Engineer: The target is large ribosomal subunit protein uL22 from a Poribacteria bacterium, possibly just one domain of it, and the binder is a nanobody.

Target: MSARAVAKNAPLSAQKVRLVADLVRNKTVNEAVDLLHYNGNRASHIVGRLLKSAVANAEELDATEAWHEGADLDPDALFVKKIFVDEGVTMKRIRPRARGMAFRVLRRRCHITLEVDDR

Starting design: QVQLVESGGGLVQAGGSLRLSCVVSGSTFGVLRMGWYRQAPGKQRELVAAITSGGRTYYVDSVKGRFTISKDNAKKTVYLQMNSLKPEDTADYFCNLLRFDGGLRRVWGQGTQVTVSS

Predicted structure:
Amino acid sequence: MSARAVAKNAPLSAQKVRLVADLVRNKTVNEAVDLLHYNGNRASHIVGRLLKSAVANAEELDATEAWHEGADLDPDALFVKKIFVDEGVTMKRIRPRARGMAFRVLRRRCHITLEVDDR
Amino acid sequence: QVQLVESGGGLVQAGGSLRLSCVVSGSTFGVLRMGWYRQAPGKQRELVAAITSGGRTYYVDSVKGRFTISKDNAKKTVYLQMNSLKPEDTADYFCNLLRFDGGLRRVWGQGTQVTVSS
């Protein structure tokens, strides 16, 4: 059984988050933390918070004996088993520009799912 | 830097009781779980009991109904109440903490000896 966390309506395009998702997929939690810290952009901070949530959920399953039939959670073996990003609602925003002309600016959103497991 | 200091071990007769204490020195930020492990001479260290930051508890089958883990957040202390002690409970008891603060890490205490005489 794996543990998962979801960030809905993250204020980033799915493309930007997928770059970070690819960086951490199949990495141990501690490797992922280092990679996200080093990379340091807005997407990395969002994925980092999500990783923390998924780890907390794994620990809750471990405490209830739901984690792999009561086997103790190994912090060095826990890894990002799945991370994927879905497109969210895109917001359109009107910005005034020179000579009274206006144009649209897109505000993209996404949904991020992250799962951790030790097998 | 986080340190764990155990106390409360000693010699007790079978059927007796002891209460172990584990005091956290330093920040408790990011602590997910604290627990007690034990190691008898020549044996591997085993988990005895754990308590999550949210207050959920876990016990190994051999101590269920006899041992109770609890915490006092104001004192940054975790307790293990051990009742109906048996000679097979004789071991070094270690406090352990799992935290996620800049990484997922375990911290161990130095241990406190529990000896149960028959």
């Amino acid at each position: 059984m794996s543990a998962r966390a979801v960030a809905k309506n993250a204020p980033l395009s799915a493309q930007k988050v997928r770059l970070v998702a690819d960086l951490v997929r199949n990495k141990t939690v501690n490797e992922a933390v280092d990679l996200l810290h080093y990379n340091g952009n807005r997407a990395s901070h969002i994925v980092g918070r999500l990783l923390k949530s998924a780890v907390a959920n794994a620990e809750e399953l471990d405490a209830t004996e739901a984690w792999h039939e009561g086997a103790d959670l190994d912090p060095d073996a826990l890894f990002v088993k799945k991370i994927f990003v879905d497109e969210g609602v895109t917001m359109k925003r009107i910005r005034p520009r020179a000579r009274g002309m206006a144009f649209r600016v897109l505000r993209r959103r996404c949904h991020i799912t992250l799962e951790v497991d030790d097998r | 830097q986080v340190q764990l200091v155990e106390s409360g071990g000693g010699l007790v007769q079978a059927g007796g009781s002891l209460r172990l204490s584990c005091v956290v020195s330093g920040s408790t930020f990011g602590v997910l779980r604290m627990g007690w492990y034990r190691q008898a001479p020549g044996k591997q260290r085993e988990l005895v009991a754990a308590i999550t930051s949210g207050g959920r508890t876990y016990y190994v089958d051999s101590v269920k109904g006899r041992f109770t883990i609890s915490k006092d957040n104001a004192k940054k202390t975790v307790y293990l109440q051990m009742n109906s002690l048996k000679p097979e409970d004789t071991a070094d008891y270690f406090c352990n903490l799992l935290r996620f603060d800049g990484g997922l890490r375990r911290v161990w205490g130095q241990g406190t000896q529990v000896t149960v005489s028959s």

How does it sit?

Analyst: It has no reliable pose on the target. Every structure and outcome here is a computational prediction, with nothing measured. Nanobody residues are numbered sequentially along the chain.

Engineer: What does R33M/T52S/F100R do? That is one substitution in each CDR.

Analyst: With no settled pose, the original residues have no contacts to assign. The variant scores below the starting design and is also unplaced, so contacts cannot explain the difference.

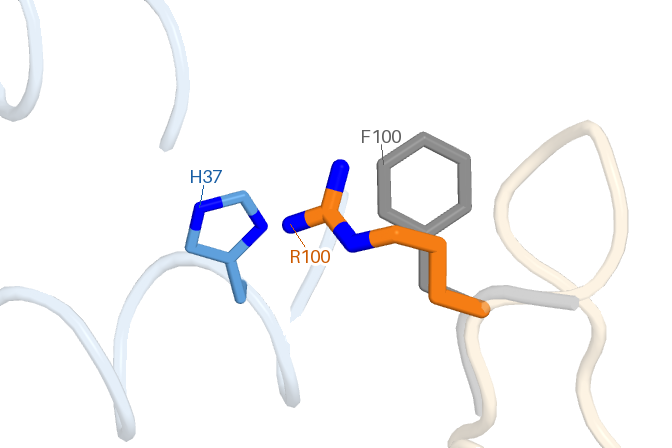
F100R near target H37, with the old binder laid onto the new pose, the old side chain gray, the new one orange and target residues blue. In every panel, a dashed line is a polar contact in that particular model; some don't hold up in repeat predictions, and the text doesn't count them.

Engineer: And G103P alone, replacing a CDR3 glycine with no defined partner?

Analyst: Predicted binding is greatly improved, and this becomes the current lead. A pose emerges, though the proline only grazes target N30 and V33. It may help by stiffening the loop.

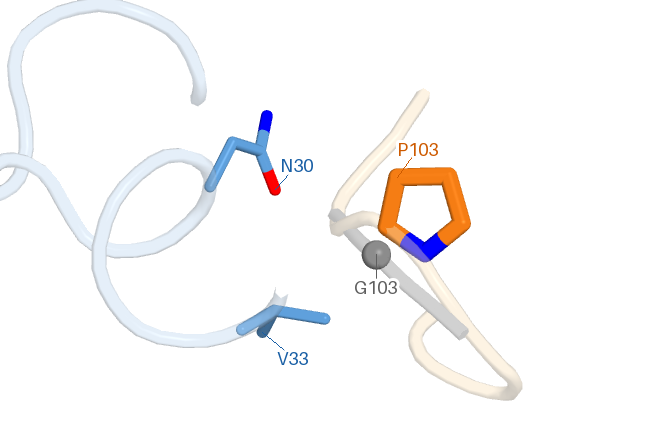
G103P beside target N30 and V33.

Engineer: How does R33Y/P103I compare?

Analyst: Binder R33 lies against target E59 and forms salt bridges with E59, D62 and D72, while P103 makes that light touch. The variant underperforms badly in silico and has no dependable pose. Lost charge pairing or lost loop stiffness could each be responsible.

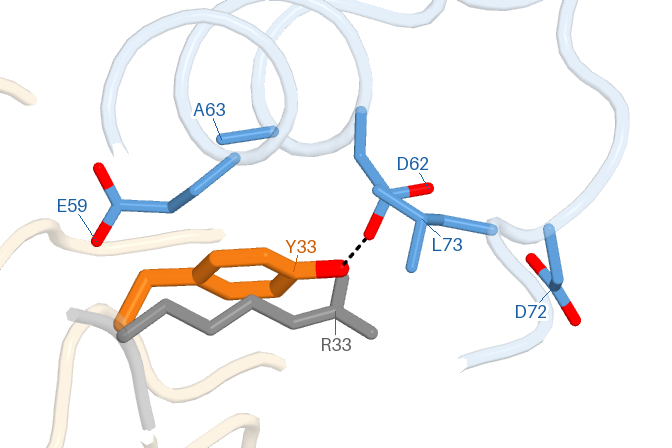
R33Y with target E59, D62, A63, D72 and L73.

Engineer: What about T52H/Y58K in CDR2?

Analyst: Binder T52 rests on target E60 and hydrogen-bonds to it, and Y58 leans on target A63. The calculation favors the pair, which is carried forward. H52 hydrogen-bonds to target E59 and D62 and contacts D62 and A63. K58 lies along target D62 and E65, with a salt bridge to D62. A positive charge plausibly suits this acidic patch, but neither substitution is isolated.

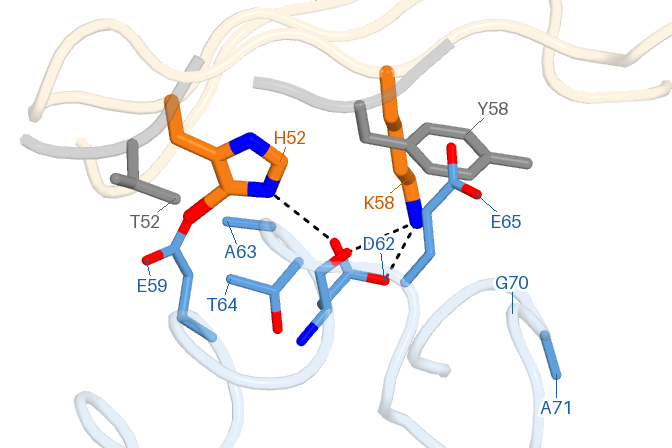
Y58K and T52H with target E59, D62, A63, T64, E65, G70 and A71.

Engineer: What happens with R33I/L104I?

Analyst: Binder R33 now pairs with target D62 and D72. L104, in CDR3, nestles against target V29, V55 and P75, and its backbone hydrogen-bonds to N30. The predicted effect is strongly negative, with no stable placement. Isoleucine cannot supply the charge at 33, and its branching near the backbone may also fit poorly at 104.

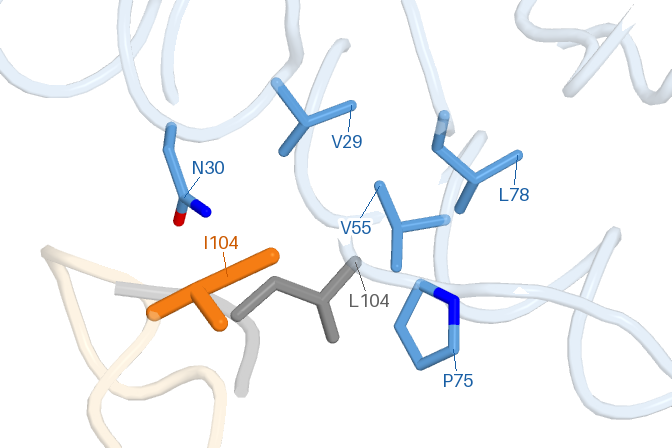
L104I with target V29, N30, V55, P75 and L78.

Engineer: And L32S/K58N?

Analyst: Binder L32, in CDR1, rests on target E59, and K58 has its salt bridge to D62 and contact with E65. This scores far below the current lead, and the pose becomes uncertain. Both replacements are shorter and neutral, so the cost could come from lost nonpolar surface, lost charge or both.

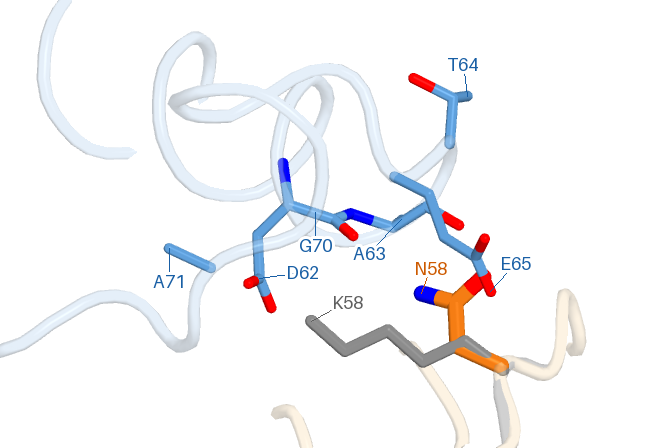
K58N laid onto the earlier design's pose, with target D62, A63, T64, E65, G70 and A71.

Engineer: Where does G54L/L98R land?

Analyst: Binder G54, in CDR2, has no consistent contact, and L98, in CDR3, sits against target P75. The variant outperforms the current lead in silico and replaces it. R98 forms salt bridges with target E59 and D62, hydrogen-bonds to the L73 backbone and lies against L73 and P75. Binder R106 trades its bond to that backbone for salt bridges with target D74 and D76. L54 still has no regular partner, so arginine looks the likelier contributor, although the two are not separated.

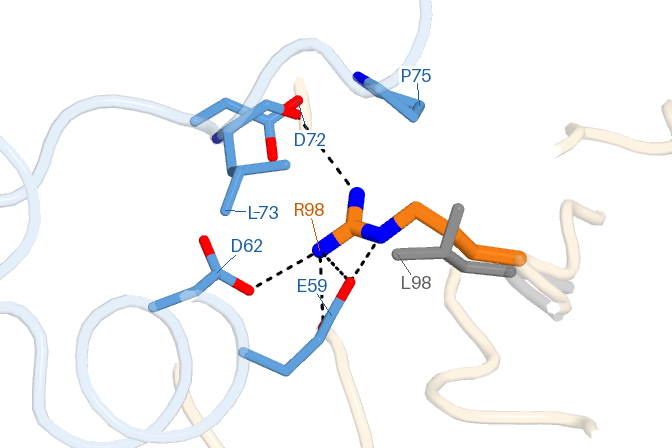
L98R with target E59, D62, D72, L73 and P75.

Engineer: What comes of L32I/G102N?

Analyst: Binder L32 contacts target E59, and G102, in CDR3, just brushes target V33. Predicted binding is sharply reduced, leaving no trustworthy pose. Those sparse contacts hardly explain it. Leucine's shape or glycine's backbone freedom may matter.

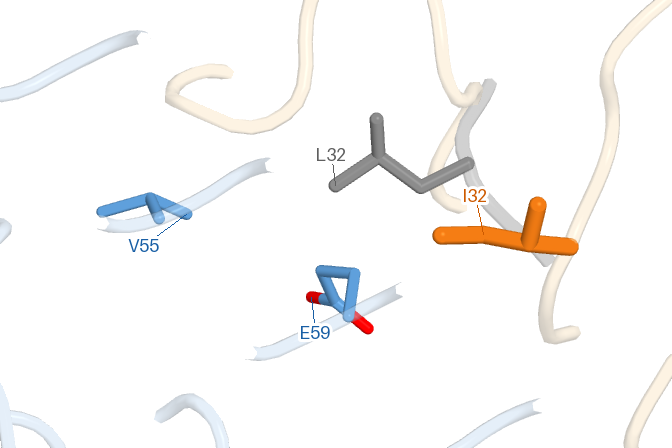
L32I with target V55 and E59.

Engineer: What about R33H by itself?

Analyst: It replaces the arginine paired with target D62 and D72. The calculation strongly disfavors it, and the binder loses its defined position. Here the loss belongs to position 33 alone. Histidine is shorter and mostly uncharged, so it probably cannot stand in among those carboxylates.

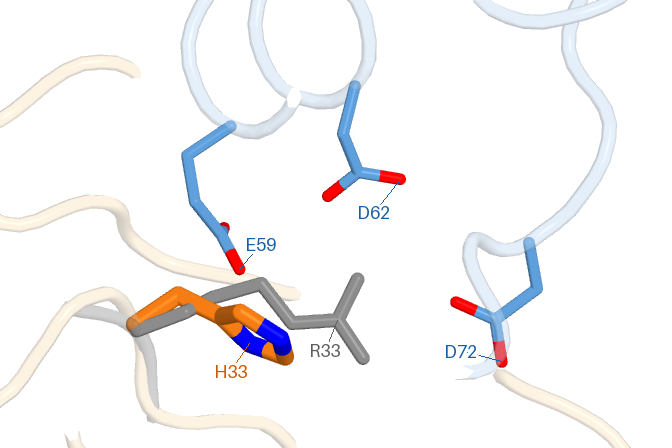
R33H laid onto the earlier design's pose, with target E59, D62 and D72.

Engineer: H52T/P103G/R106Q restores two original residues and changes another in CDR3. How does it fare?

Analyst: Binder H52 touches target E59, D62 and A63 and hydrogen-bonds to D62. P103 skims target N30, and R106 pairs with target D74 and D76 while resting on P75. The predicted effect is positive, making this the current lead.

T52 regains its hydrogen bond to target E60, G103 lightly meets N30 and V33, and Q106 keeps the P75 contact. Binder L32 gains contact with target V55 and A56, and binder R33 adds a salt bridge to E59. The interface seems to resettle favorably, with no single substitution to credit. Proline is dispensable here, perhaps because the added charge pairs now hold the pose.

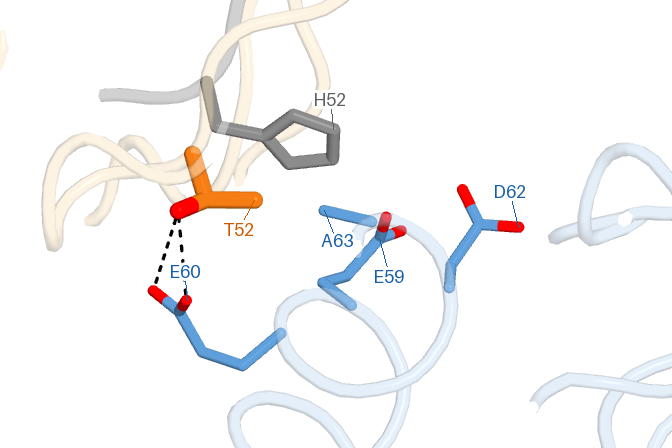
H52T with target E59, E60, D62 and A63.

Engineer: What does R56G/K58Y do in CDR2?

Analyst: Binder R56 forms a salt bridge with target E60. K58 pairs with target D62, contacts A63 and G70, and hydrogen-bonds to the backbone of D62, G70 and A71. The variant scores well below the current lead. G56 only brushes target E60 and A63, and Y58 rests on A63 and E65 without lysine's polar bonds. Removing both positive charges from an acidic surface is the likely cost.

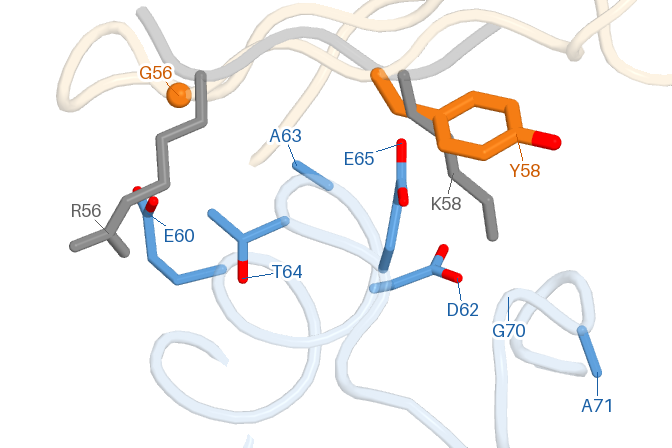
K58Y and R56G with target E60, D62, A63, T64, E65, G70 and A71.

Engineer: And L32P/G103N?

Analyst: Binder L32 covers target V55, A56 and E59, while G103 grazes target N30 and V33. Predicted binding is heavily reduced, and no clear pose remains. Proline may distort CDR1 and shrink its contact with the target helix, but the asparagine could contribute too.

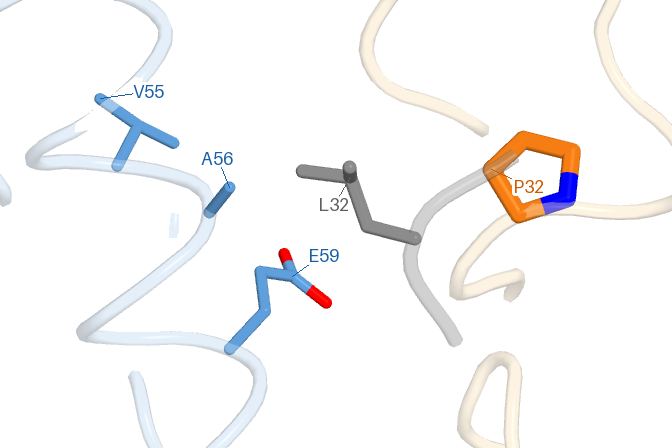
L32P with target V55, A56 and E59.

Engineer: What if L32K alone replaces that leucine on target V55, A56 and E59?

Analyst: It underperforms in silico. K32 only skims target E59, while binder R33 loses its salt bridge there and binder T52 loses target E60. Despite the nearby acids, this spot appears to want a nonpolar side chain. The earlier isoleucine variant hints that shape counts too, though it carries another substitution.

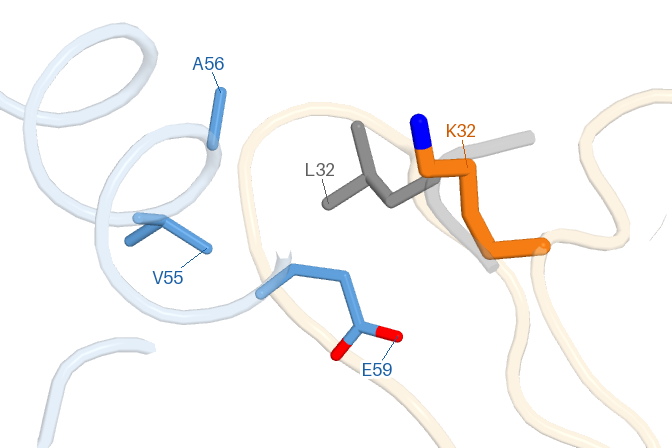
L32K with target V55, A56 and E59.

Engineer: How about S53K/R98Y?

Analyst: Binder S53, in CDR2, hydrogen-bonds to target E60. R98 pairs with target E59, D62 and D72, bonds to the L73 backbone and lies against E59, L73 and P75. The pair is strongly disfavored by the calculation. K53 scarcely reaches E60, and Y98 keeps only nonbonding contact with E59 and P75. Losing arginine's network probably hurts, and the added lysine finds no salt bridge to compensate.

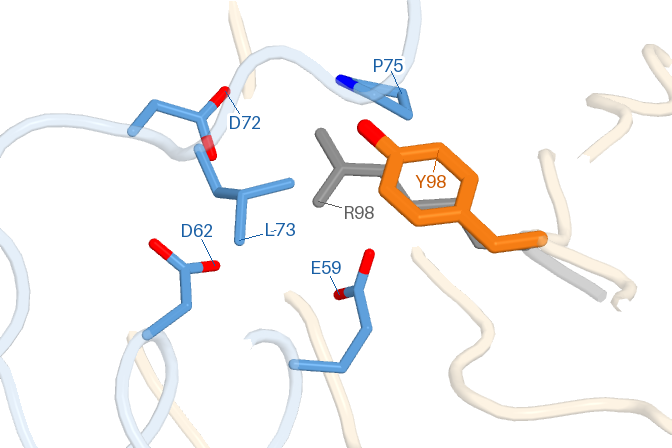
R98Y with target E59, D62, D72, L73 and P75.

Engineer: What is predicted for R33G/K58R?

Analyst: Binder R33 pairs with target E59, D62 and D72, and K58 binds target D62 and the backbone at G70 and A71. The effect is large and negative, with no convincing pose. Removing the side chain at 33 could be enough, so this cannot show whether arginine is tolerated at 58.

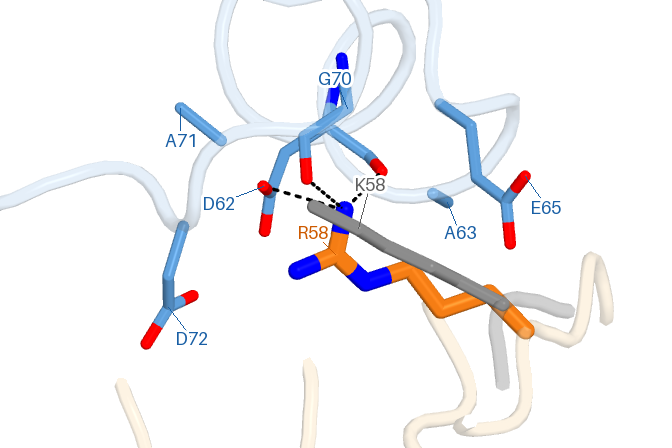
K58R with target D62, A63, E65, G70, A71 and D72.

Engineer: And R33S alone, at the arginine paired with those same acids?

Analyst: It scores below the current lead, though it keeps a pose. S33 hydrogen-bonds to target E59, but the salt bridges are gone. Binder L32 also loses target V55, and binder S53 loses its bond to E60. A small hydroxyl seems only a partial substitute for a long, charged side chain.

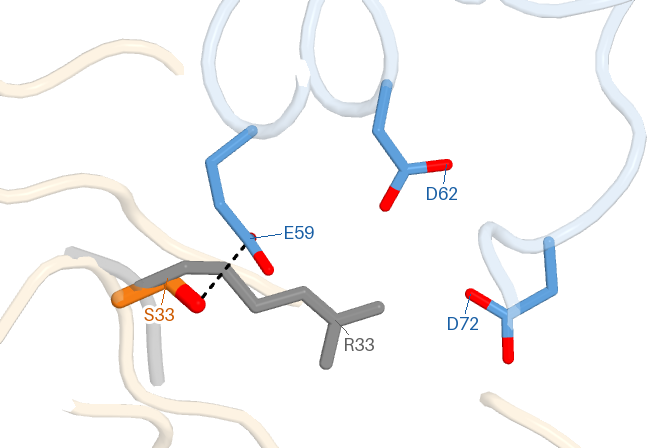
R33S with target E59, D62 and D72.

Engineer: What does F29Y/L54N do?

Analyst: Binder F29, in CDR1, brushes target K52. L54 now rests on target E60 and hydrogen-bonds to it through its own backbone. Predicted binding is reduced. Y29 has no lasting contact, N54 hardly meets E60, and binder L32 slips off target V55 and A56. Leucine may help seat CDR2, but either substitution could cause the shift.

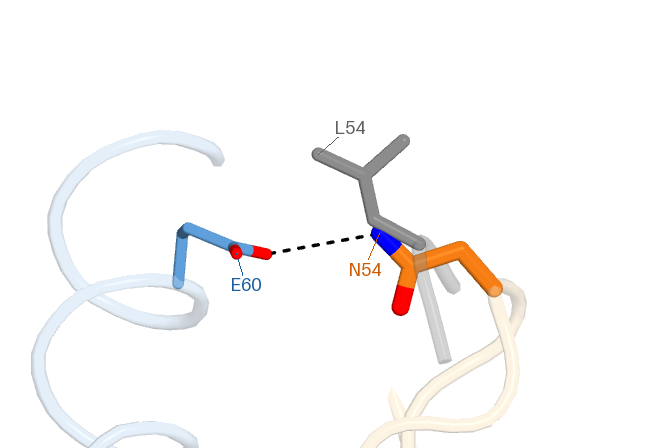
L54N beside target E60.

Engineer: Which design is best overall?

Analyst: The lead that H52T/P103G/R106Q produces. Its net change from the start is G54L/Y58K/L98R/R106Q. It far outperforms the starting design in silico, with a confidently predicted interface.

Final design: QVQLVESGGGLVQAGGSLRLSCVVSGSTFGVLRMGWYRQAPGKQRELVAAITSLGRTKYVDSVKGRFTISKDNAKKTVYLQMNSLKPEDTADYFCNLRRFDGGLRQVWGQGTQVTVSS

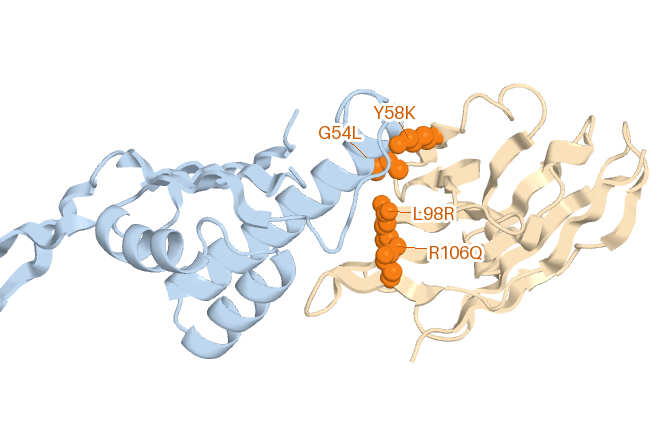
The whole final complex, with the target pale blue, the binder pale orange and side chains that differ from the start as orange spheres.

Engineer: So what does this target want from a binder?

Analyst: The predictions favor long, positive side chains facing target E59, D62 and D72. Binder R33 and R98 fill that role, with K58 reaching D62 and the neighboring loop backbone. The evidence is firmest for R33, where single substitutions isolate the effect. Target E60 is met by binder T52, S53, L54 and R56, and framework Y37 and L47 flank target D72.

Beside this charged patch, the predictions favor nonpolar cover: binder L32 on target V55 and A56, F100 on V29, V33, K52 and V55, and L104 on V55 and P75. They argue against replacing R33 or L32, and against combinations that strip the charges from 56, 58 or 98. Adding positive charge indiscriminately is also disfavored, since the variants with lysine at 32 or 53 score lower and neither lysine forms a salt bridge.